Designing a nanobody against the molybdopterin synthase sulfur carrier subunit

The chemical problem at this site was to cover a patch of exposed aromatic and aliphatic side chains while accommodating the lysines and acidic residues around its rim. The target was the molybdopterin synthase sulfur carrier subunit from Alphaproteobacteria, and the binder was a 123-residue nanobody. All structures and binding effects described here came from computation, and none is an experimental finding.

Target sequence: MKIIYFSWVRERIGINHEIINLPKDINNIEKLLDFLSHKGSGYKDALSNKKVLKFSVNFEFVDITHKIKNDDEIAIFPPVTGG

Starting nanobody: QVQLVESGGGLVQAGGSLRLSCTASGRTFSNIIIAWFRQAPGKERDRVSAIFWGFDRSWYHDSVKGRFTISRDNAKNTVYLQMNSLKPEDTAVYYCAASAAGGETSGDYEKYWGQGTQVTVSS

The two are predicted to dock like this:
């Protein structure tokens, strides 16, 4: 699974993308965020307020309950303020 | 509001090339995915390629990989689809679409469509 981090999400995590092997018990975006949040303080800082984050799966915006697979490409965006 | 205008379609012989343009106007483009779709007569509208506005990453449907290239020019608010080695099965109306991750919740997004441009590939 490839994960891309945008804007202040990227800055807090410290990398702009990574490749992970998705654990089989992680099957939606919310569970993925919980998993990533345990990787470090930057992850926890960036991902703790799940409700304001935006997500894409394979270049389509989705909600936090969207199901995911290990061959998916995920992007995580901060909330957009002003235009 | 985002407005999209496609151009560059036309008639071309098989093996030929065309470059489609999609010019966007309106809101500032952050958290935007731009995609090209195509719809052949009697078929569903299919996604051909997509690109992030804010990250150098693009996607291609397997049927166009190696022949089509999506790119962007941020200064012109324009996305391009370079179509090489065209085949009769590439004949379709090509649509530019923008998906913007706006709104108050993680599930909120808006999708905008251009009017489409016809591409016809003769054998």
């Amino acid at each position: 699974m490839k994960i891309i981090y945008f804007s202040w999400v990227r800055e807090r995590i410290g990398i702009n993308h990574e490749i992970i092997n998705l654990p089989k018990d992680i099957n939606n975006i919310e569970k993925l965020l919980d998993f990533l949040s345990h990787k470090g303080s930057g992850y926890k800082d960036a991902l703790s307020n799940k409700k304001v984050l935006k997500f894409s799966v394979n270049f389509e915006f989705v909600d936090i309950t969207h199901k995911i697979k290990n061959d998916d490409e995920i992007a995580i965006f901060p909330p957009v303020t002003g235009g | 509001q985002v407005q999209l205008v496609e151009s560059g379609g036309g008639l071309v012989q098989a093996g030929g090339s065309l470059r489609l343009s999609c010019t966007a106007s309106g809101r500032t483009f952050s958290n935007i995915i731009i995609a090209w779709f195509r719809q052949a007569p009697g078929k569903e509208r299919d996604r051909v390629s997509a690109i992030f506005w804010g990250f150098d990453r693009s996607w291609y449907h397997d049927s166009v990989k190696g022949r089509f290239t999506i790119s962007r020019d941020n200064a012109k608010n324009t996305v391009y689809l370079q179509m090489n080695s065209l085949k009769p099965e590439d004949t379709a109306v090509y649509y530019c679409a923008a998906s913007a991750a706006g709104g108050e919740t993680s599930g909120d997004y808006e999708k905008y469509w251009g009017q489409g441009t016809q591409v016809t590939v003769s054998s």

Residues are numbered sequentially along each chain, without an antibody numbering scheme. In the starting model, the nanobody's CDR2 lay across a strand surface bearing target Ile4, Phe6, Ala75 and Phe77. Ile33 of CDR1 met target Phe59 and Phe61, and framework Arg47 hydrogen-bonded to the backbone of target Asn58 and Phe59. CDR3 ran past target Lys54, Phe55 and Phe61. Each variant was made from the working design, meaning the best so far, and compared with it. Mutated positions always belong to the binder.

1. With threonine in place of Ser58 and serine in place of Gly107, predicted affinity was reduced. Position 58 in CDR2 only grazed target Phe59 before and after, while position 107 in CDR3 traded a marginal contact with target Asp63 for one with Lys54. The losses lay elsewhere: binder Arg47, Phe52 and Phe55 slipped away from target Glu60, Ile4 and Asn16, respectively. The pair may have shifted how the loops sat, but neither mutation could be blamed individually.

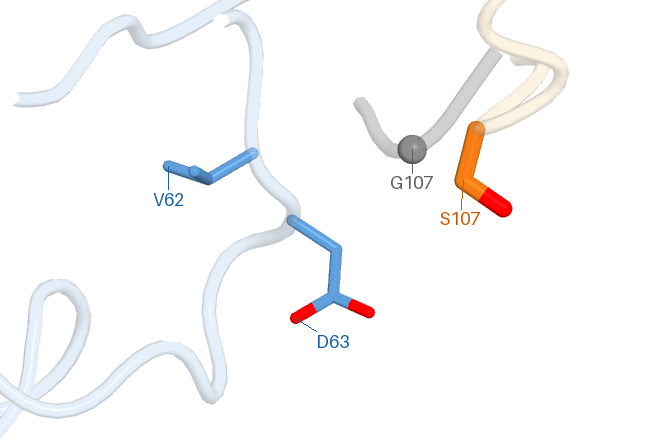
Serine (orange) in place of binder Gly107 (gray), with target Val62 and Asp63 (blue). Throughout, dashed lines are the polar contacts of just the one model drawn; the text goes by what most predictions agree on, which may be fewer bonds.

2. The variant with asparagine in place of Phe55 was predicted to preserve affinity. This CDR2 phenylalanine had rested against target Ile4, Phe6 and Asn16, and the smaller amide reached only Phe6. Binder Arg47 and Phe52 also lost touch with target Glu60 and Ile4. Since all this cost little, the ring at position 55 seemed dispensable. With no gain, the working design stayed as it was.

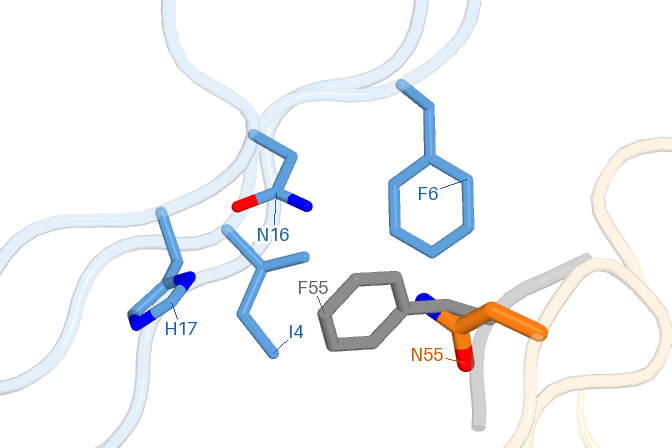
Asparagine in place of binder Phe55, with target Ile4, Phe6, Asn16 and His17.

3. Putting tryptophan in place of Phe52 loosened the modelled grip on the target. Phe52 sat in CDR2 at the heart of the hydrophobic patch, among target Ile4, Phe6, Phe59, Ala75 and Phe77. The indole gave up Ile4 and reached Ser56 and Phe61, while binder Ala101 gained target Phe77 and binder Phe55 lost target Asn16. The larger ring probably fitted this surface less well, despite touching new neighbours.

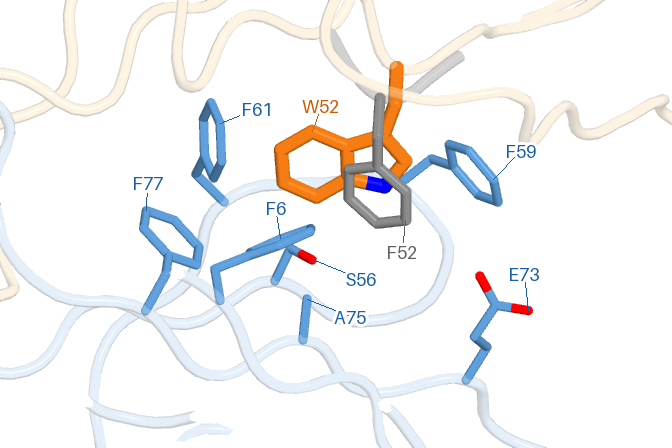
Tryptophan in place of binder Phe52, with target Phe6, Ser56, Phe59, Phe61, Ala75 and Phe77.

4. With serine in place of Gly102 and leucine in place of Asp108, computed affinity was essentially unchanged. The backbone of Gly102 in CDR3 had hydrogen-bonded to target Lys54, whereas the serine here merely brushed Lys54 and Val80. Position 108 stayed at the fringe of Lys54. A neutral pair can mean either harmless mutations or opposing effects, and this variant alone could not distinguish them. It was not carried forward.

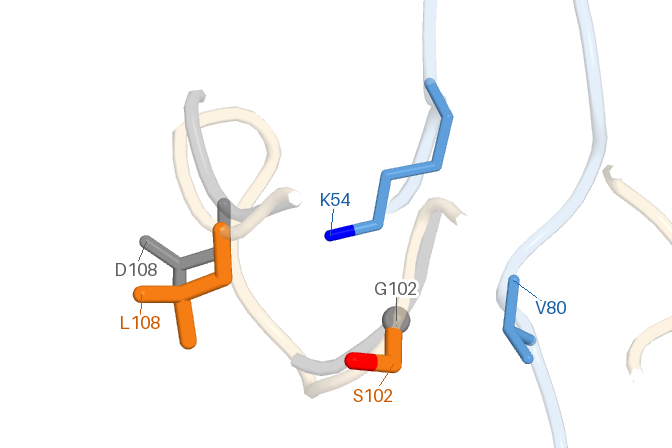
Serine and leucine in place of binder Gly102 and Asp108, with target Lys54 and Val80.

5. The variant with leucine in place of Ser58 and tyrosine in place of Ala101 was predicted to lower affinity. Ser58 had been peripheral, but the methyl group of Ala101 in CDR3 had been tucked against target Lys54 and Phe61. The new complex could not be placed reliably, so its contacts offered no explanation. Crowding by the tyrosine was plausible, although the leucine might also have contributed.

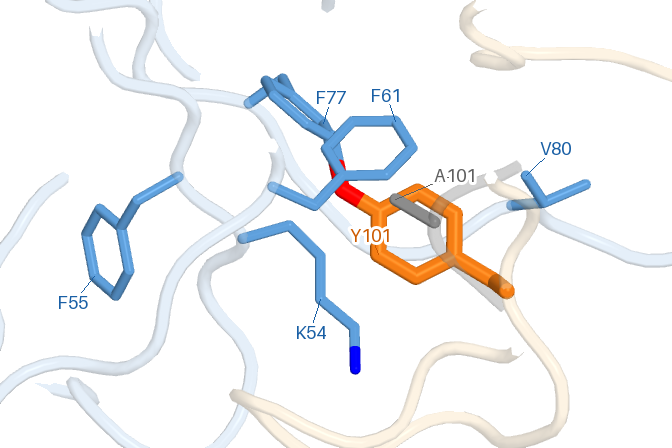
Tyrosine in place of binder Ala101, with target Lys54, Phe55, Phe61, Phe77 and Val80.

6. Introducing glutamine in place of Gly54 and phenylalanine in place of Tyr109 left the predicted grip about the same. Position 54 in CDR2 still only skimmed target Phe6, and the ring at 109 in CDR3 still leaned on target Phe61. That contact apparently needed no hydroxyl group. The working design was retained.

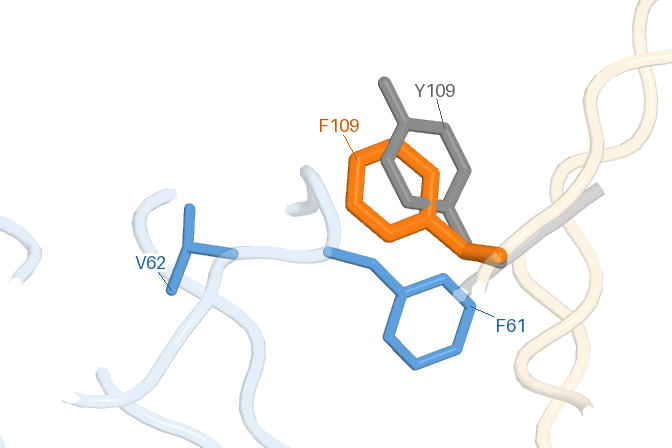
Phenylalanine in place of binder Tyr109, with target Phe61 and Val62.

7. With aspartate in place of Phe52 and threonine in place of Gly107, modelled affinity fell. No dependable binding arrangement emerged, so the new contacts were unknown. Gly107 had scarcely reached target Asp63, whereas Phe52 had covered the central hydrophobic patch. Burying a carboxylate there would cost hydration with little in return, which made aspartate the likelier culprit. Still, both variants that replaced Gly107 had now done worse.

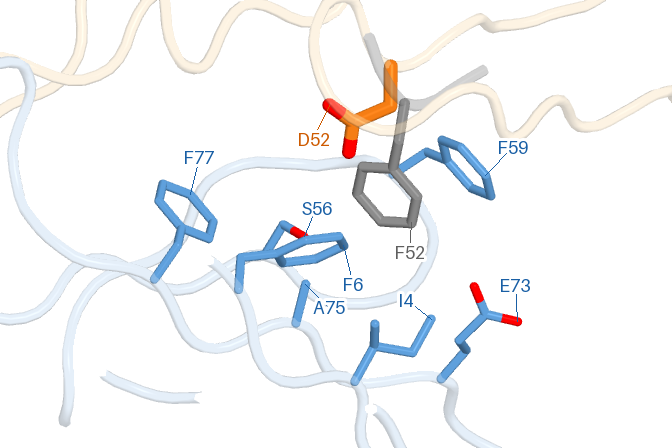
Aspartate in place of binder Phe52, with target Ile4, Phe6, Phe59, Ala75 and Phe77.

8. The variant with serine in place of Gly102, this time alone, was predicted to enhance affinity and became the working design. The backbone hydrogen bond to target Lys54 survived. Further along CDR3, Ser106 gained a contact with target Asp63 and a hydrogen bond to the backbone of target Ile64. Serine is less flexible than glycine and may have settled the loop into a more useful shape. In hindsight, Leu108 had probably cancelled this benefit in variant 4.

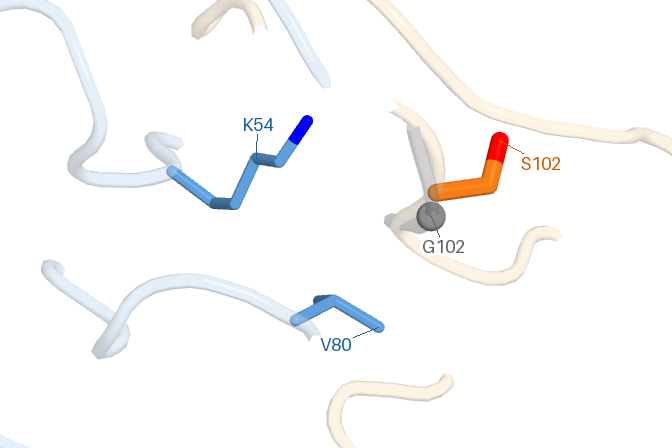
Serine in place of binder Gly102, with target Lys54 and Val80.

9. Adding alanine in place of Ile32 and tyrosine in place of Phe55 improved the computed grip, and both were carried forward. Position 32 in CDR1 made no persistent contact with the target in either form. The tyrosine kept target Ile4 and Phe6 but lost the contacts that phenylalanine had been making with Asn16 and His17. These contacts did not explain the gain, and the credit could not be divided between the mutations.

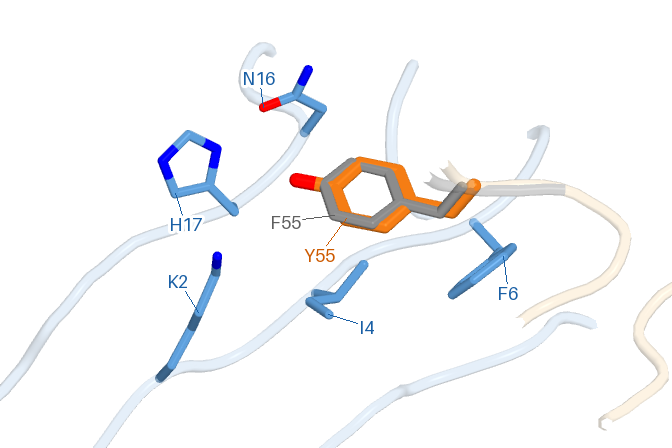
Tyrosine in place of binder Phe55, with target Ile4, Phe6, Asn16 and His17.

10. With aspartate in place of Gly103 and glutamate in place of Asp108, predicted affinity dropped sharply. The backbone of Gly103 had hydrogen-bonded to target Lys54, but the aspartate only grazed Val80, and Glu108 drifted out of contact. Binder Thr105 lost its own backbone bond to Lys54, and Ser106 lost both its main-chain bond with target Lys51 and its contact with target Phe55. Acidic groups might seem natural partners for these lysines, but CDR3 appeared to hold them through a precise backbone shape, which this pair disturbed.

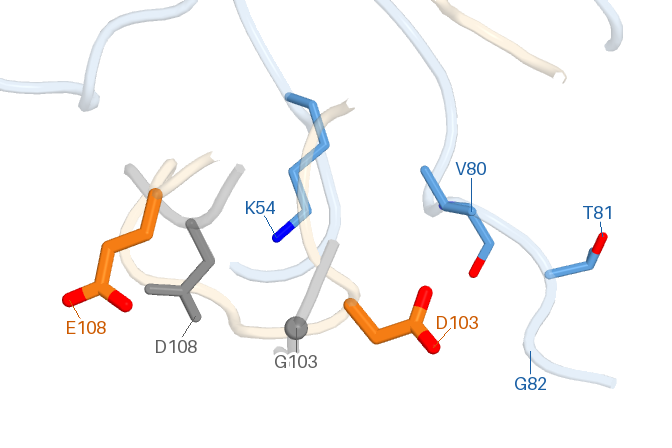
Aspartate and glutamate in place of binder Gly103 and Asp108, with target Lys54, Val80, Thr81 and Gly82.

11. The variant with phenylalanine in place of Ile51 and proline in place of Ser106 was predicted to lower affinity greatly. Position 51 in CDR2 remained marginal to target Phe59. Ser106 had hydrogen-bonded to the backbones of target Lys51 and Ile64 and rested against target Phe55, whereas proline simply lay against Lys51. Binder Gly103 also let go of target Lys54. Proline has neither an amide hydrogen nor a hydroxyl, which could account for the damage, although an effect of Phe51 within the nanobody was not excluded.

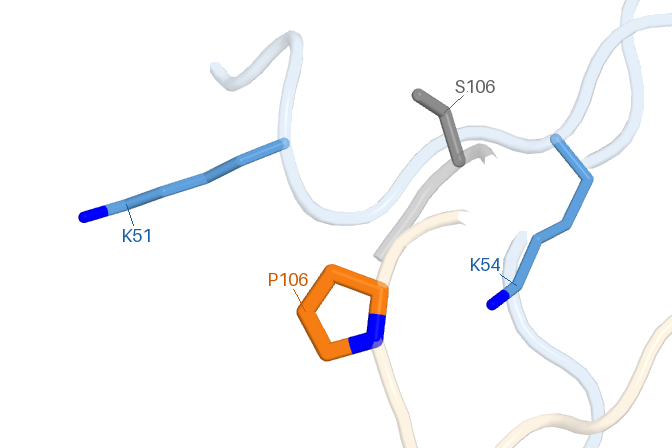
Proline in place of binder Ser106, with target Lys51 and Lys54 and the old binder overlaid on the new pose.

12. Putting tyrosine in place of Arg57 greatly loosened the modelled grip. This CDR2 arginine had lain against target Ile4 and Phe59 and formed a salt bridge with Glu73, despite the nearby positive charge of target Lys2. Tyrosine kept the nonpolar contacts, added Phe6 and removed the like-charge pairing, but offered Glu73 only a neutral hydrogen bond. Binder Arg47 also lost its bond to the backbone of target Phe59. The salt bridge therefore seemed worth much more than relief from Lys2.

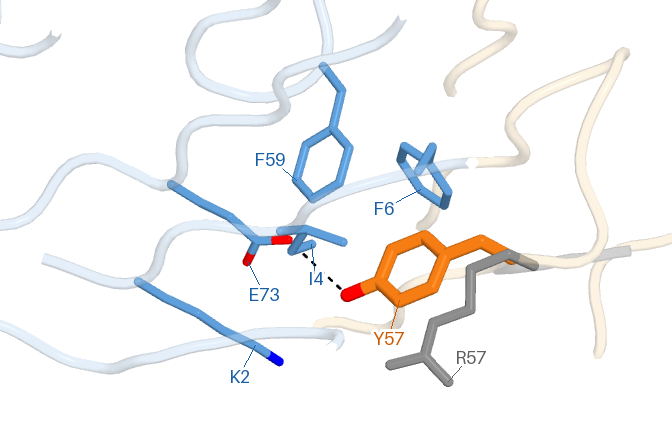
Tyrosine in place of binder Arg57, with target Lys2, Ile4, Phe6, Phe59 and Glu73 and the old binder overlaid on the new pose.

13. With tryptophan in place of Tyr55 and glutamine in place of Ala101, computed affinity was much reduced. Both side chains kept their partners and extended their reach, the tryptophan to target Asn16 and the glutamine to target Val80. However, binder Ser106 lost its main-chain bond with target Lys51. The extra bulk may have displaced CDR3, though that lost bond was thin evidence for so large a fall, and neither mutation was tested alone.

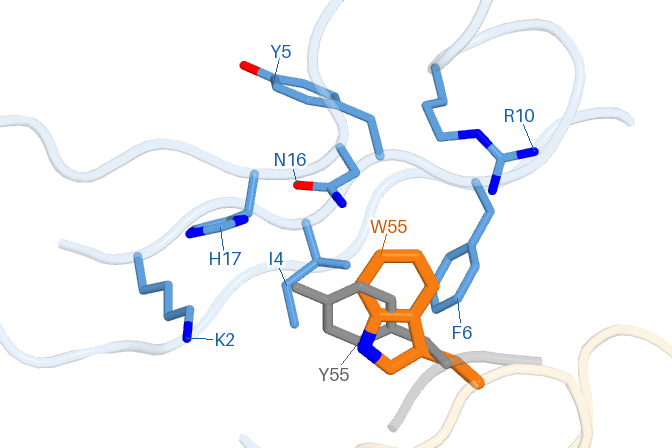
Tryptophan in place of binder Tyr55, with target Ile4, Phe6, Asn16 and His17.

14. The variant with aspartate in place of Gly54 and proline in place of Ala101 was predicted to enhance affinity and became the working design. Asp54 made firm contact with target Phe6, which glycine had only skimmed. Pro101 kept target Lys54 and Phe61 and added Val80. Glutamine had reached Val80 too, so that contact was unlikely to be the whole explanation. The compact proline ring may have filled the space while stiffening CDR3, but its contribution could not be separated from that of Asp54.

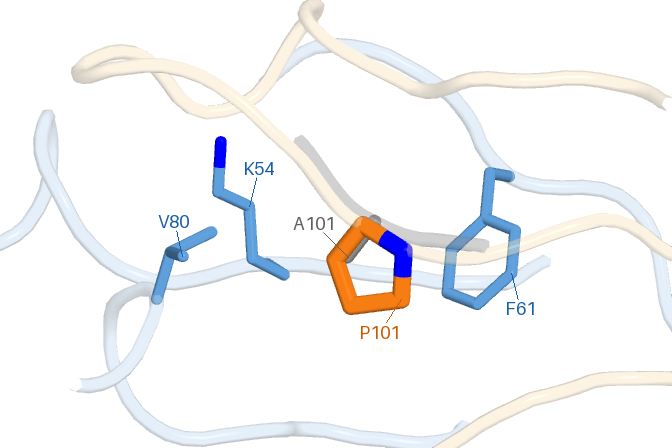
Proline in place of binder Ala101, with target Lys54, Phe61 and Val80.

15. Introducing proline in place of Thr105 weakened the predicted grip. The threonine backbone had hydrogen-bonded to target Lys54, whereas proline made no lasting contact. Binder Gly103 also lost Lys54, and Ser106 came away from target Lys51 and Phe55. Proline restricts the backbone to a narrow range of angles, and at this position it probably imposed a shape that the loop could not use.

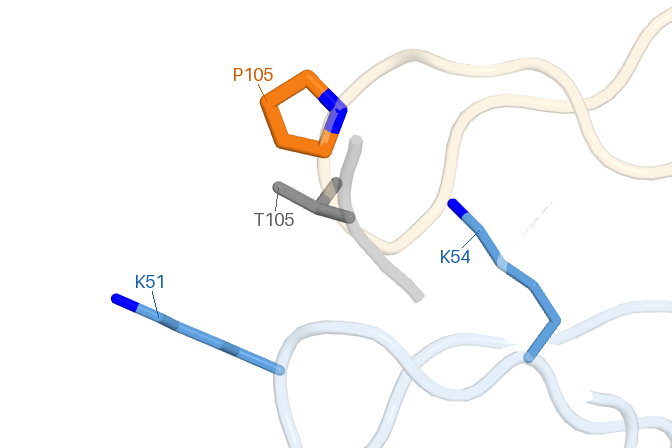
Proline in place of binder Thr105, with target Lys51 and Lys54.

16. With tyrosine in place of Gly103, modelled affinity was reduced. The ring found new surface on the target's tail, at Val80, Thr81 and Gly82, and binder Tyr55 gained target Lys2 and His17. In exchange, the backbone bonds from positions 102 and 103 to target Lys54 disappeared, as did that between Ser106 and target Lys51. Binder Arg57 also left target Ile4. Contact with the tail was apparently a poor trade for the loop's hydrogen bonds.

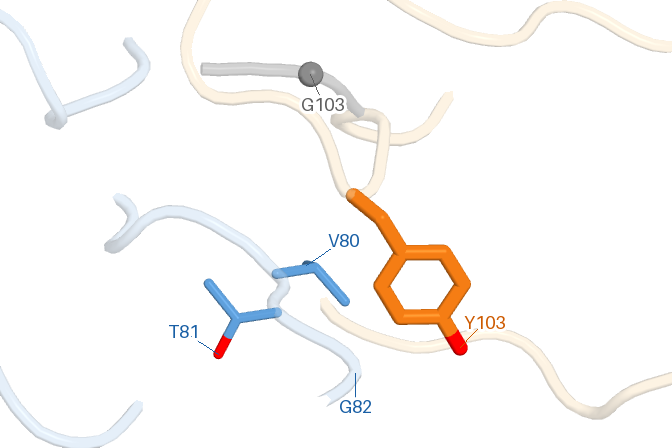
Tyrosine in place of binder Gly103, with target Val80, Thr81 and Gly82 and the old binder overlaid on the new pose.

17. The variant with proline in place of Asp108 was predicted to lower affinity. In the working design, the backbone of Asp108 had by then joined the hydrogen bonding to target Lys54. Proline made no stable contact, binder Ser102 and Gly103 both released Lys54, and Ser106 lost its bond with target Lys51. Such spreading losses from a single mutation suggested that these bonds depended on a shared loop conformation.

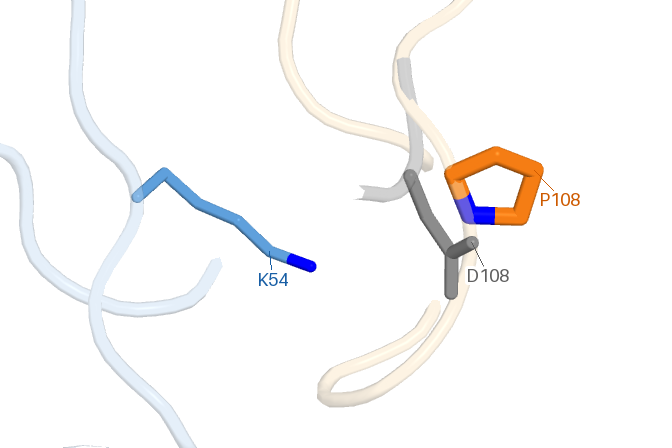
Proline in place of binder Asp108, with target Lys54.

18. Putting serine in place of Gly103 and leucine in place of Asp108 loosened the computed grip. Both positions lost their backbone bonds to target Lys54, leaving serine just brushing target Pro79 and Val80 and leucine at the edge of Lys54. Binder Ser102 lost its bond as well, and Ser106 withdrew from target Lys51 and Phe55. Either mutation could have been responsible, but every replacement of Gly103 had broken its bond to Lys54, consistent with a turn that needs glycine.

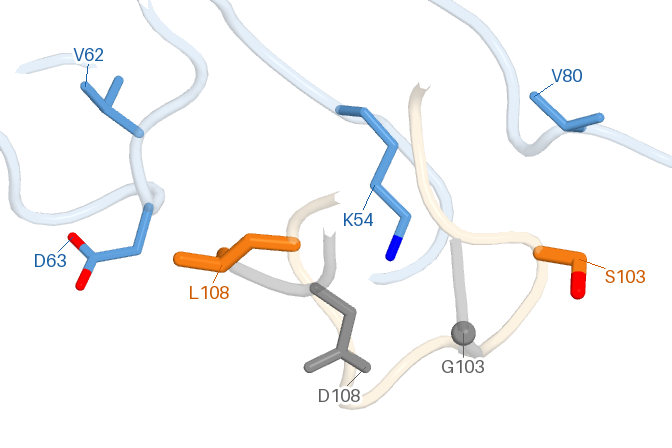
Serine and leucine in place of binder Gly103 and Asp108, with target Lys54, Val62, Asp63 and Val80.

The best design overall was variant 14, which carried Ala32, Asp54, Tyr55, Pro101 and Ser102. It was predicted to bind far better than the starting nanobody, and its interface was modelled with confidence. In that model, binder Tyr55 also touched target Asn16 and hydrogen-bonded to His17, and binder Arg47 formed a salt bridge with target Glu60.

Final nanobody: QVQLVESGGGLVQAGGSLRLSCTASGRTFSNAIIAWFRQAPGKERDRVSAIFWDYDRSWYHDSVKGRFTISRDNAKNTVYLQMNSLKPEDTAVYYCAASAPSGETSGDYEKYWGQGTQVTVSS

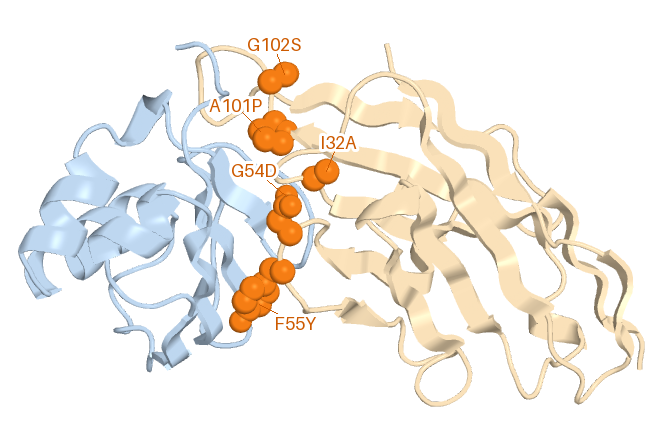
The final complex, with the target in pale blue, the binder in pale orange and the side chains that differ from the start as orange spheres.

For this target, the predictions favored nonpolar cover over the central patch, with phenylalanine at binder position 52 in preference to a larger ring or a charge. Binder Ile33, Ala50, Trp59, Ser99 and an aromatic ring at 109 covered target Phe59 and Phe61, though only position 109 was varied. At the rim, they favored arginine at 57, paired with target Glu73. Binder positions 54 and 55 were more tolerant, with aspartate and tyrosine present in the best design.

In CDR3, the predictions favored a loop that presented its backbone to target Lys54 and Lys51: a compact residue such as proline at 101, serine at 102, glycine at 103, and the original Thr105, Ser106 and Asp108. They weighed against bulky side chains at 101, any tested replacement of Gly103 or Gly107, and proline at 105, 106 or 108, although several of these were seen only in pairs. Extra side-chain contact did not pay when it came at the expense of the salt bridge to Glu73 or the loop's backbone hydrogen bonds.